A single tyrosine on a helix of the target, a SUKH-3 domain containing protein from Streptomyces, lies at the middle of the site discussed here. A 73-residue minibinder lays its second and third helices over this tyrosine and reaches the loops on either side. All structures and binding outcomes below are computational estimates, and none has been measured.

Target sequence: MDKGNIDVPDAADLDAAARRYCASEGWSLPDGSYPVRPADLHGAEDLRRAIHAVGRGRRDPHDTIRRHVEERAGALGLTAEIPSDWNADGSLS

Starting binder: MESPEEIAKRLEKIAEENKTPDNEYHLKLANFLAKRLKEQPEGSEKFKKDFEFLVVVAKQMVKSAEEYKRRQQ

This is the structural model for those sequences.
Amino acid sequence: MDKGNIDVPDAADLDAAARRYCASEGWSLPDGSYPVRPADLHGAEDLRRAIHAVGRGRRDPHDTIRRHVEERAGALGLTAEIPSDWNADGSLS
Amino acid sequence: MESPEEIAKRLEKIAEENKTPDNEYHLKLANFLAKRLKEQPEGSEKFKKDFEFLVVVAKQMVKSAEEYKRRQQ
């Protein structure tokens, strides 16, 4: 019988591949953090989680993270979800 | 010889046949990748990337469906 399990990725291998794919698509930051996937792949839920997770820090890296989240919201057509005190440059008012 | 488009359809069908409550997201991902493959030149790097990932997703879904069935017995 073939050793098919040796050639079949486990769940951790799939998770790692998905993280790399998200980063390569620009859906997440390069390290895979703050993924906001396309609408077909739960992007709206991702966006809300990312907004909640970034918090109210006023220094980089937070401004960089907020810019990423704002860009993704634009790509999804969901800019109304972005808090009004987030400036276009990622700073808080 | 089976074209890349025909192989992608077969992989998408394999994913659909192996849907379980544990891997519903991965079915969505397989469908997403299969759709993107149709939008790309066969020889492009983007096509290769998406095709290789679709293979990984489909294989994992078969494995997870087998594991799910064992748990139900």

The tyrosine is target Y21, with E25 beside it. Binder helix 2 extends to the target loop from R37 to H42, while helix 3 runs past target A17 and L14 to the loop around P9. Every mutation is in the binder, and each mutant is made from and compared with the working design, the best one so far.

We begin with Y25->L + L29->I + K46->R + K63->Y. Y25 hydrogen-bonds to target R37 and, like L29, rests on target L41; K46 engages target Y21 and E25, and K63 meets target V8. The predicted result is a large setback. R46 keeps the salt bridge but loses the hydrogen bond, and the other new side chains only graze the target. Contact apparently loosens at both ends, so we keep the starting design.

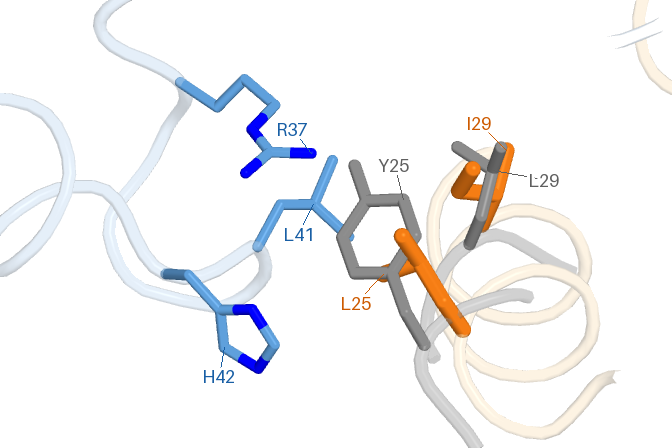
Y25->L + L29->I near target R37, L41 and H42, with old side chains gray, new ones orange and target residues blue. In every panel, a dashed line is a polar contact in that particular model; the text counts only contacts that most of the models share.

Y25->I + K46->A replaces the partner of target R37 and a lysine bonded to target Y21 and E25. Predicted binding strength shrinks sharply, and the binder finds no reliable placement. Neither new side chain can hydrogen-bond, which may be the cause.

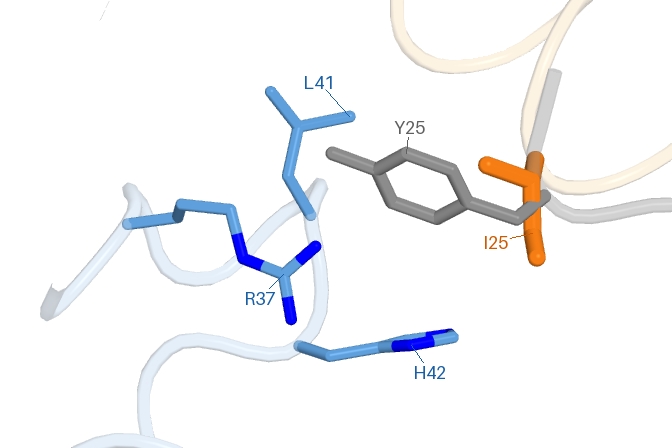
Y25->I, overlaid on the earlier pose, near target R37, L41 and H42.

In H26->L + F32->L + R36->P + Q60->Y, the original H26 and Q60 both touch target L14, F32 covers target W27, P38 and L41, and R36 links target Y21 and E25. This mutant is expected to bind far more weakly than the working design. Its pose is uncertain. Proline is one suspect, since it removes the arginine's bonds and tends to break helices.

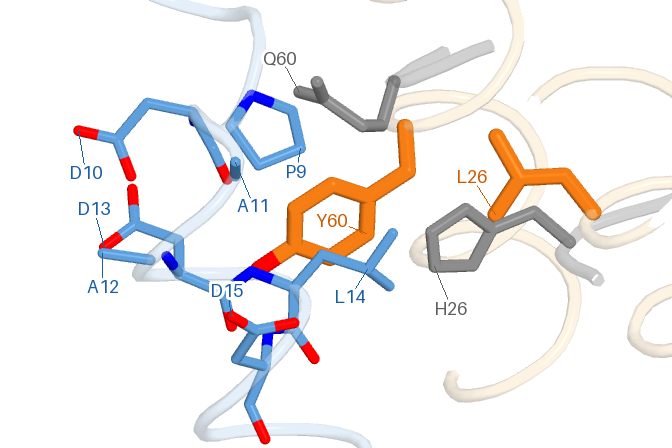
Q60->Y + H26->L, overlaid on the earlier pose, along target P9 to D15.

Y25->H + F32->E + R36->I + F53->T alters the partners of target R37, W27 and E25, plus the F53 ring lying on target L14, A17, A18 and Y21. In the model, this binder sticks far worse and has no dependable pose. Trading phenylalanines for polar residues probably uncovers hydrophobic surface.

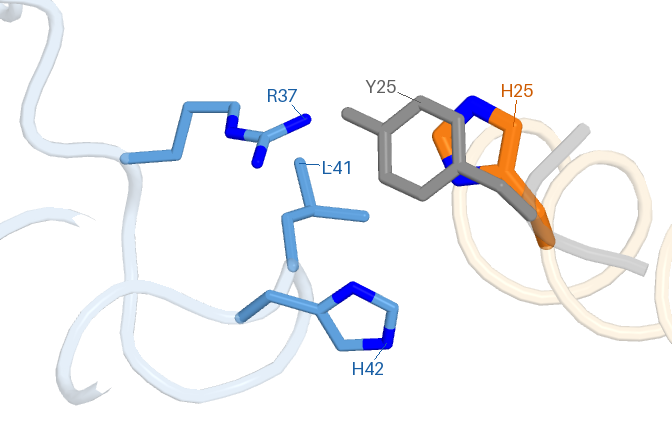
Y25->H, overlaid on the earlier pose, beside target R37, L41 and H42.

Next comes V56->I + M61->V on helix 3, where V56 touches target P9 and M61 makes no lasting contact. The prediction, in short, is an improvement. I56 reaches target L14 and A17, suggesting that its extra carbon fills hydrophobic space, although the two mutations are not tested apart. Other contacts shift, and the salt bridge from binder K35 to target D40 disappears. Both mutations enter the working design.

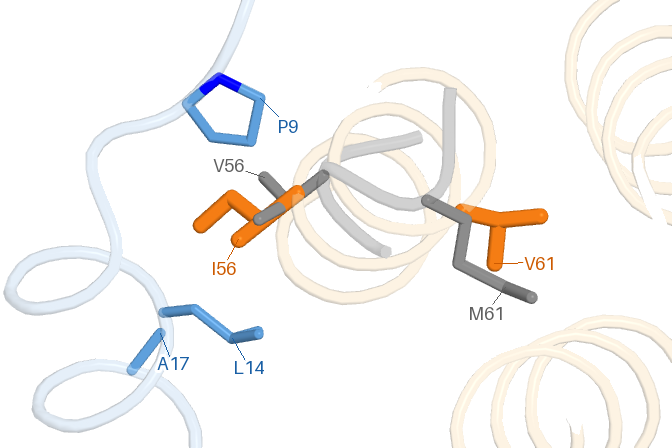
V56->I + M61->V with target P9, L14 and A17.

Consider N18->D + V57->I + K59->R + E66->D. N18 brushes target K3, V57 brushes target L14, K59 lies along target I6, D7 and P9, and E66 has no steady partner. Computed binding strength falls steeply. R59 shifts to target V8, and binder I56 loses target L14 and A17, so even conservative changes seem able to unseat helix 3.

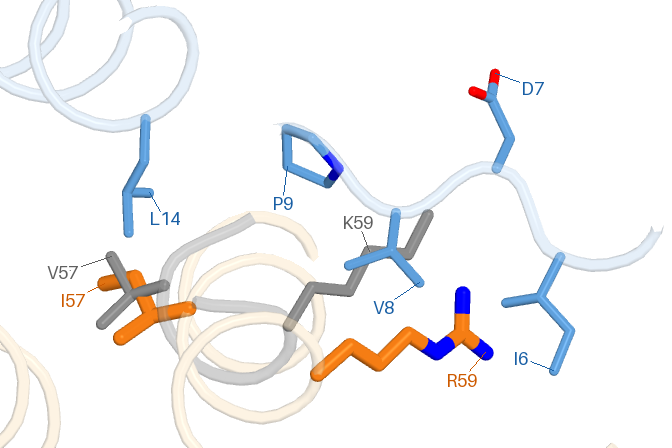
K59->R + V57->I with target I6 to P9 and L14.

K28->Q + D50->S + F53->Q + K63->E changes residues touching, respectively, target L41, Y21, the A17 patch and V8. We expect much weaker binding than from the working design. No clear pose emerges; target Y21 plausibly suffers from losing both the aspartate's hydrogen bond and the neighboring ring.

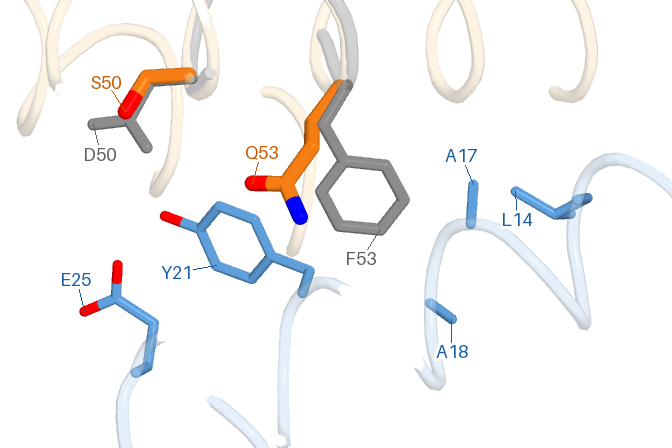
F53->Q + D50->S, overlaid on the earlier pose, with target A17, A18, Y21 and E25.

In S3->T + K28->R + N31->R + Q60->Y, K28 touches target L41 and Q60 touches target L14, while S3 and N31 have no stable contacts. This binder is predicted to stick better than the working design. Y60 spreads over target D10, A11 and L14, R28 stays on target L41, and binder I56 gains target P9. The broad ring is the likeliest contributor, but it is never tested alone and did not rescue the earlier proline mutant. All four mutations are carried forward.

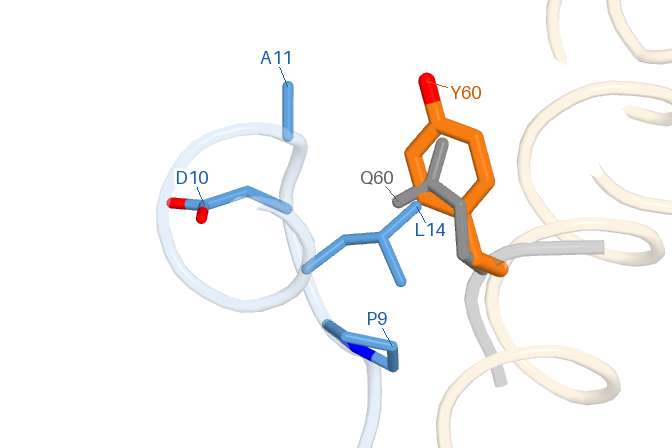
Q60->Y with target P9, D10, A11 and L14.

R28->H + L29->R + R36->F + F53->Y replaces R28 and L29 on target L41, and R36 and F53 on target Y21. The computed verdict is a major setback, with no trustworthy pose. Placing a charge against leucine while removing a salt bridge to target E25 could account for it.

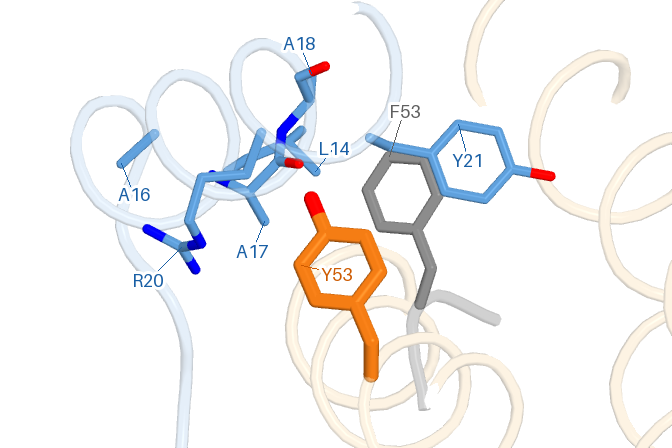
F53->Y, overlaid on the earlier pose, near target L14, A17, A18 and Y21.

With H26->R + F32->M + L33->K + K49->R, the old contacts are H26 on target L14, F32 around target W27, L33 on target Y21, and K49 on target Y21, S24 and E25. Modelled binding strength drops greatly, leaving the placement unresolved. Lysine at 33 may put a charge where the tyrosine needs a nonpolar neighbor.

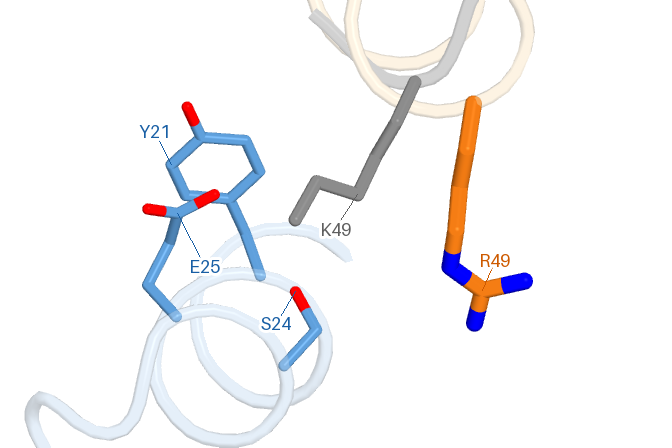
K49->R, overlaid on the earlier pose, with target Y21, S24 and E25.

L33->H + K63->Y changes the leucine on target Y21 and a lysine that now both touches target V8 and hydrogen-bonds to the target P9 backbone. The mutant is predicted to show far weaker binding. Without a settled pose, we can only infer that nonpolar packing at 33, the backbone bond, or both matter.

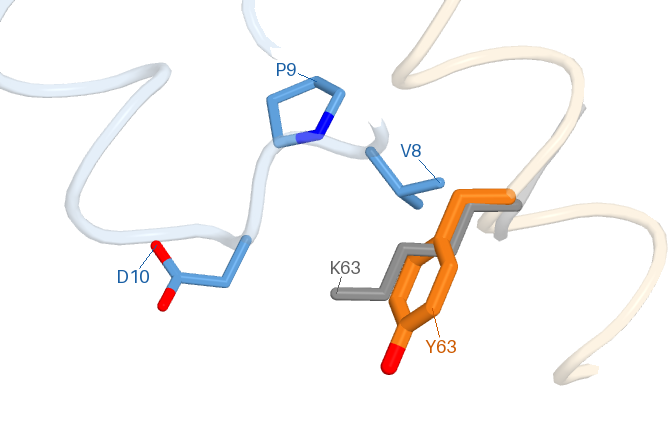
K63->Y, overlaid on the earlier pose, near target V8, P9 and D10.

L29->F + F53->L + I56->R + Y60->H alters a contact with target L41 and the helix 3 ridge covering target P9, L14, A17 and Y21. The modelled binder holds on far worse and cannot be placed with confidence. Arginine at 56 seems poorly suited to such nonpolar surroundings.

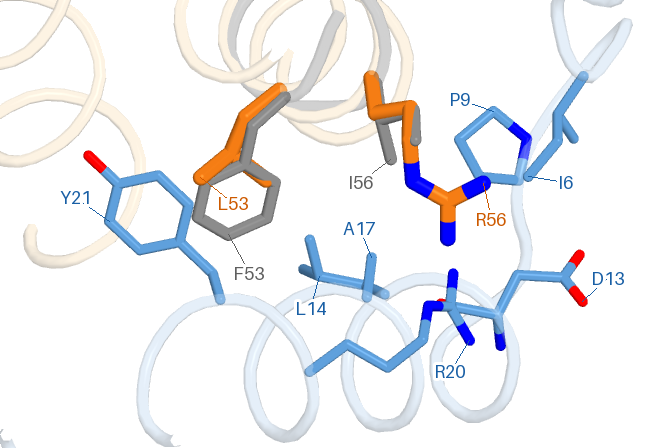
F53->L + I56->R, overlaid on the earlier pose, with target P9, L14, A17 and Y21.

F32->L + D50->H replaces the ring on target W27, P38 and L41, and an aspartate that hydrogen-bonds to target Y21 but sits near the like charge of target E25. In sum, the prediction is a severe setback, and the pose is undetermined. Any relief of repulsion appears outweighed by the loss of the ring, the hydrogen bond, or both.

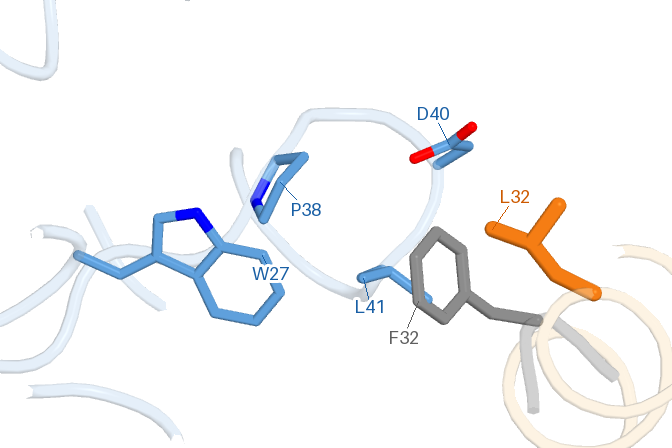
F32->L with target W27, P38, D40 and L41.

In L29->M + L33->V + F53->M + K63->I, L29 starts on target L41, L33 and F53 on target Y21, and K63 on target V8 and P9. Predicted binding strength shrinks markedly. Yet the new side chains retain those neighbors, so the contacts explain the drop only partly. Position 63 loses its backbone hydrogen bond, binder R36 its bond to target Y21, and binder Y60 its contact with target D10, though binder R28 gains a bond to the target D40 backbone.

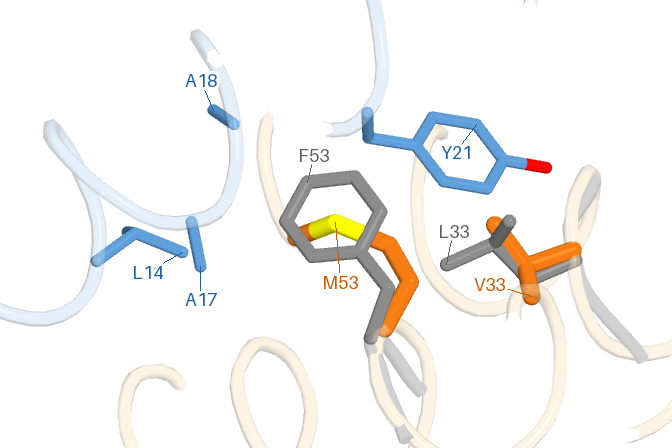
F53->M + L33->V, with the old binder overlaid on the new pose, near target L14, A17, A18 and Y21.

L29->V + K46->L + I56->M + Y60->S changes L29 on target L41, K46 on target Y21 and E25, and I56 and Y60 around target L14. Binding is expected to be much weaker than for the working design, and no convincing arrangement appears. Smaller side chains at 29 and 60 probably leave gaps, while leucine cannot form a salt bridge.

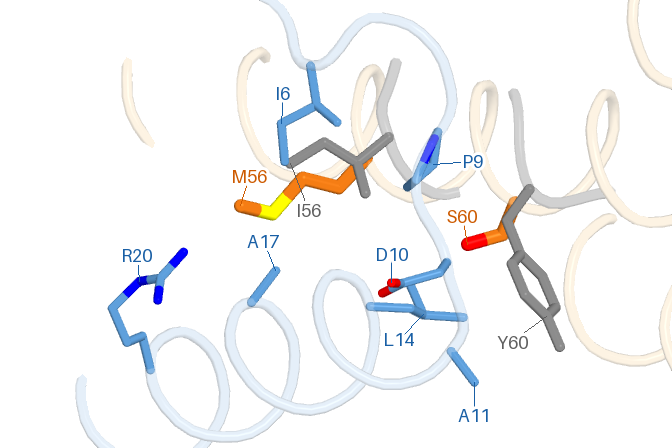
I56->M + Y60->S, overlaid on the earlier pose, with target P9, D10, A11, L14 and A17.

Y25->F + L29->Y + F32->Y + D50->Q alters the partners of target R37, L41, W27 and Y21, respectively. This binder is computed to stick far worse, with its position left in doubt. Removing the hydroxyl at 25 may cost a hydrogen bond, and the new tyrosines may crowd target L41.

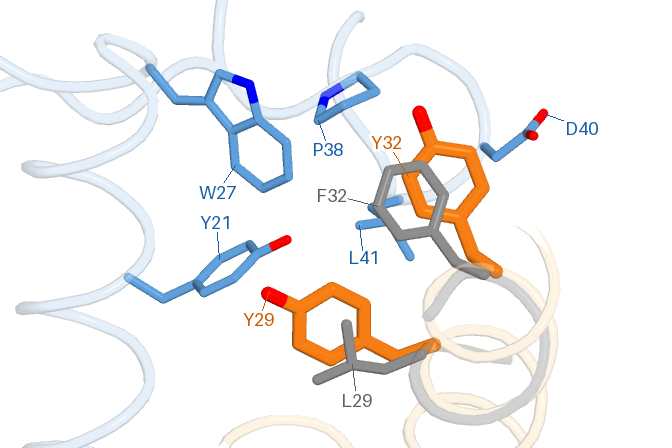
F32->Y + L29->Y, overlaid on the earlier pose, with target Y21, W27, P38 and L41.

The best design overall carries S3->T + K28->R + N31->R + V56->I + Q60->Y + M61->V. It is predicted to bind far better than the start, through a confidently modelled interface.

Final binder: METPEEIAKRLEKIAEENKTPDNEYHLRLARFLAKRLKEQPEGSEKFKKDFEFLVIVAKYVVKSAEEYKRRQQ

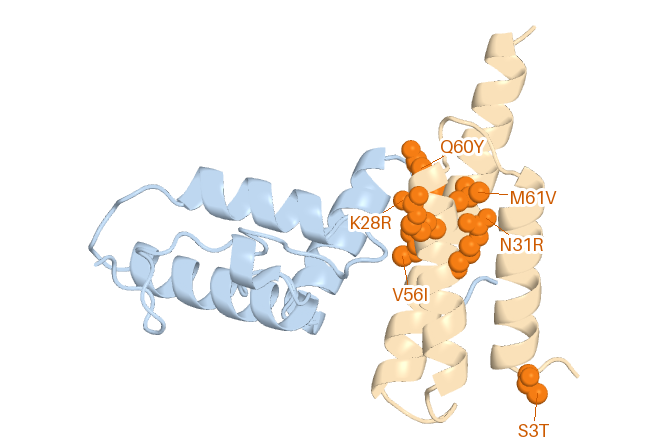
The final complex, with the target pale blue, the binder pale orange and side chains that differ from the start as orange spheres.

The predictions favor a binder that encloses target Y21, with nonpolar L33 and F53 against it and R36, K46 and D50 supplying hydrogen bonds. Positive side chains at binder 36, 46 and 49 pair with target E25. On helix 2, they favor tyrosine at 25 for target R37, leucine at 29 for target L41, and phenylalanine at 32 over target W27, P38 and L41.

The room for predicted gains appears to lie on helix 3, facing the target surface from P9 to A17. There the favored combination is isoleucine at 56 and tyrosine at 60, with lysines kept at 59 and 63 along the target loop. The predictions disfavor charged or polar residues at the hydrophobic contacts, replacing either phenylalanine, proline within helix 2, and losing the bonds around target Y21. Because every mutant combines mutations, these preferences are firmer as a pattern than for any single position.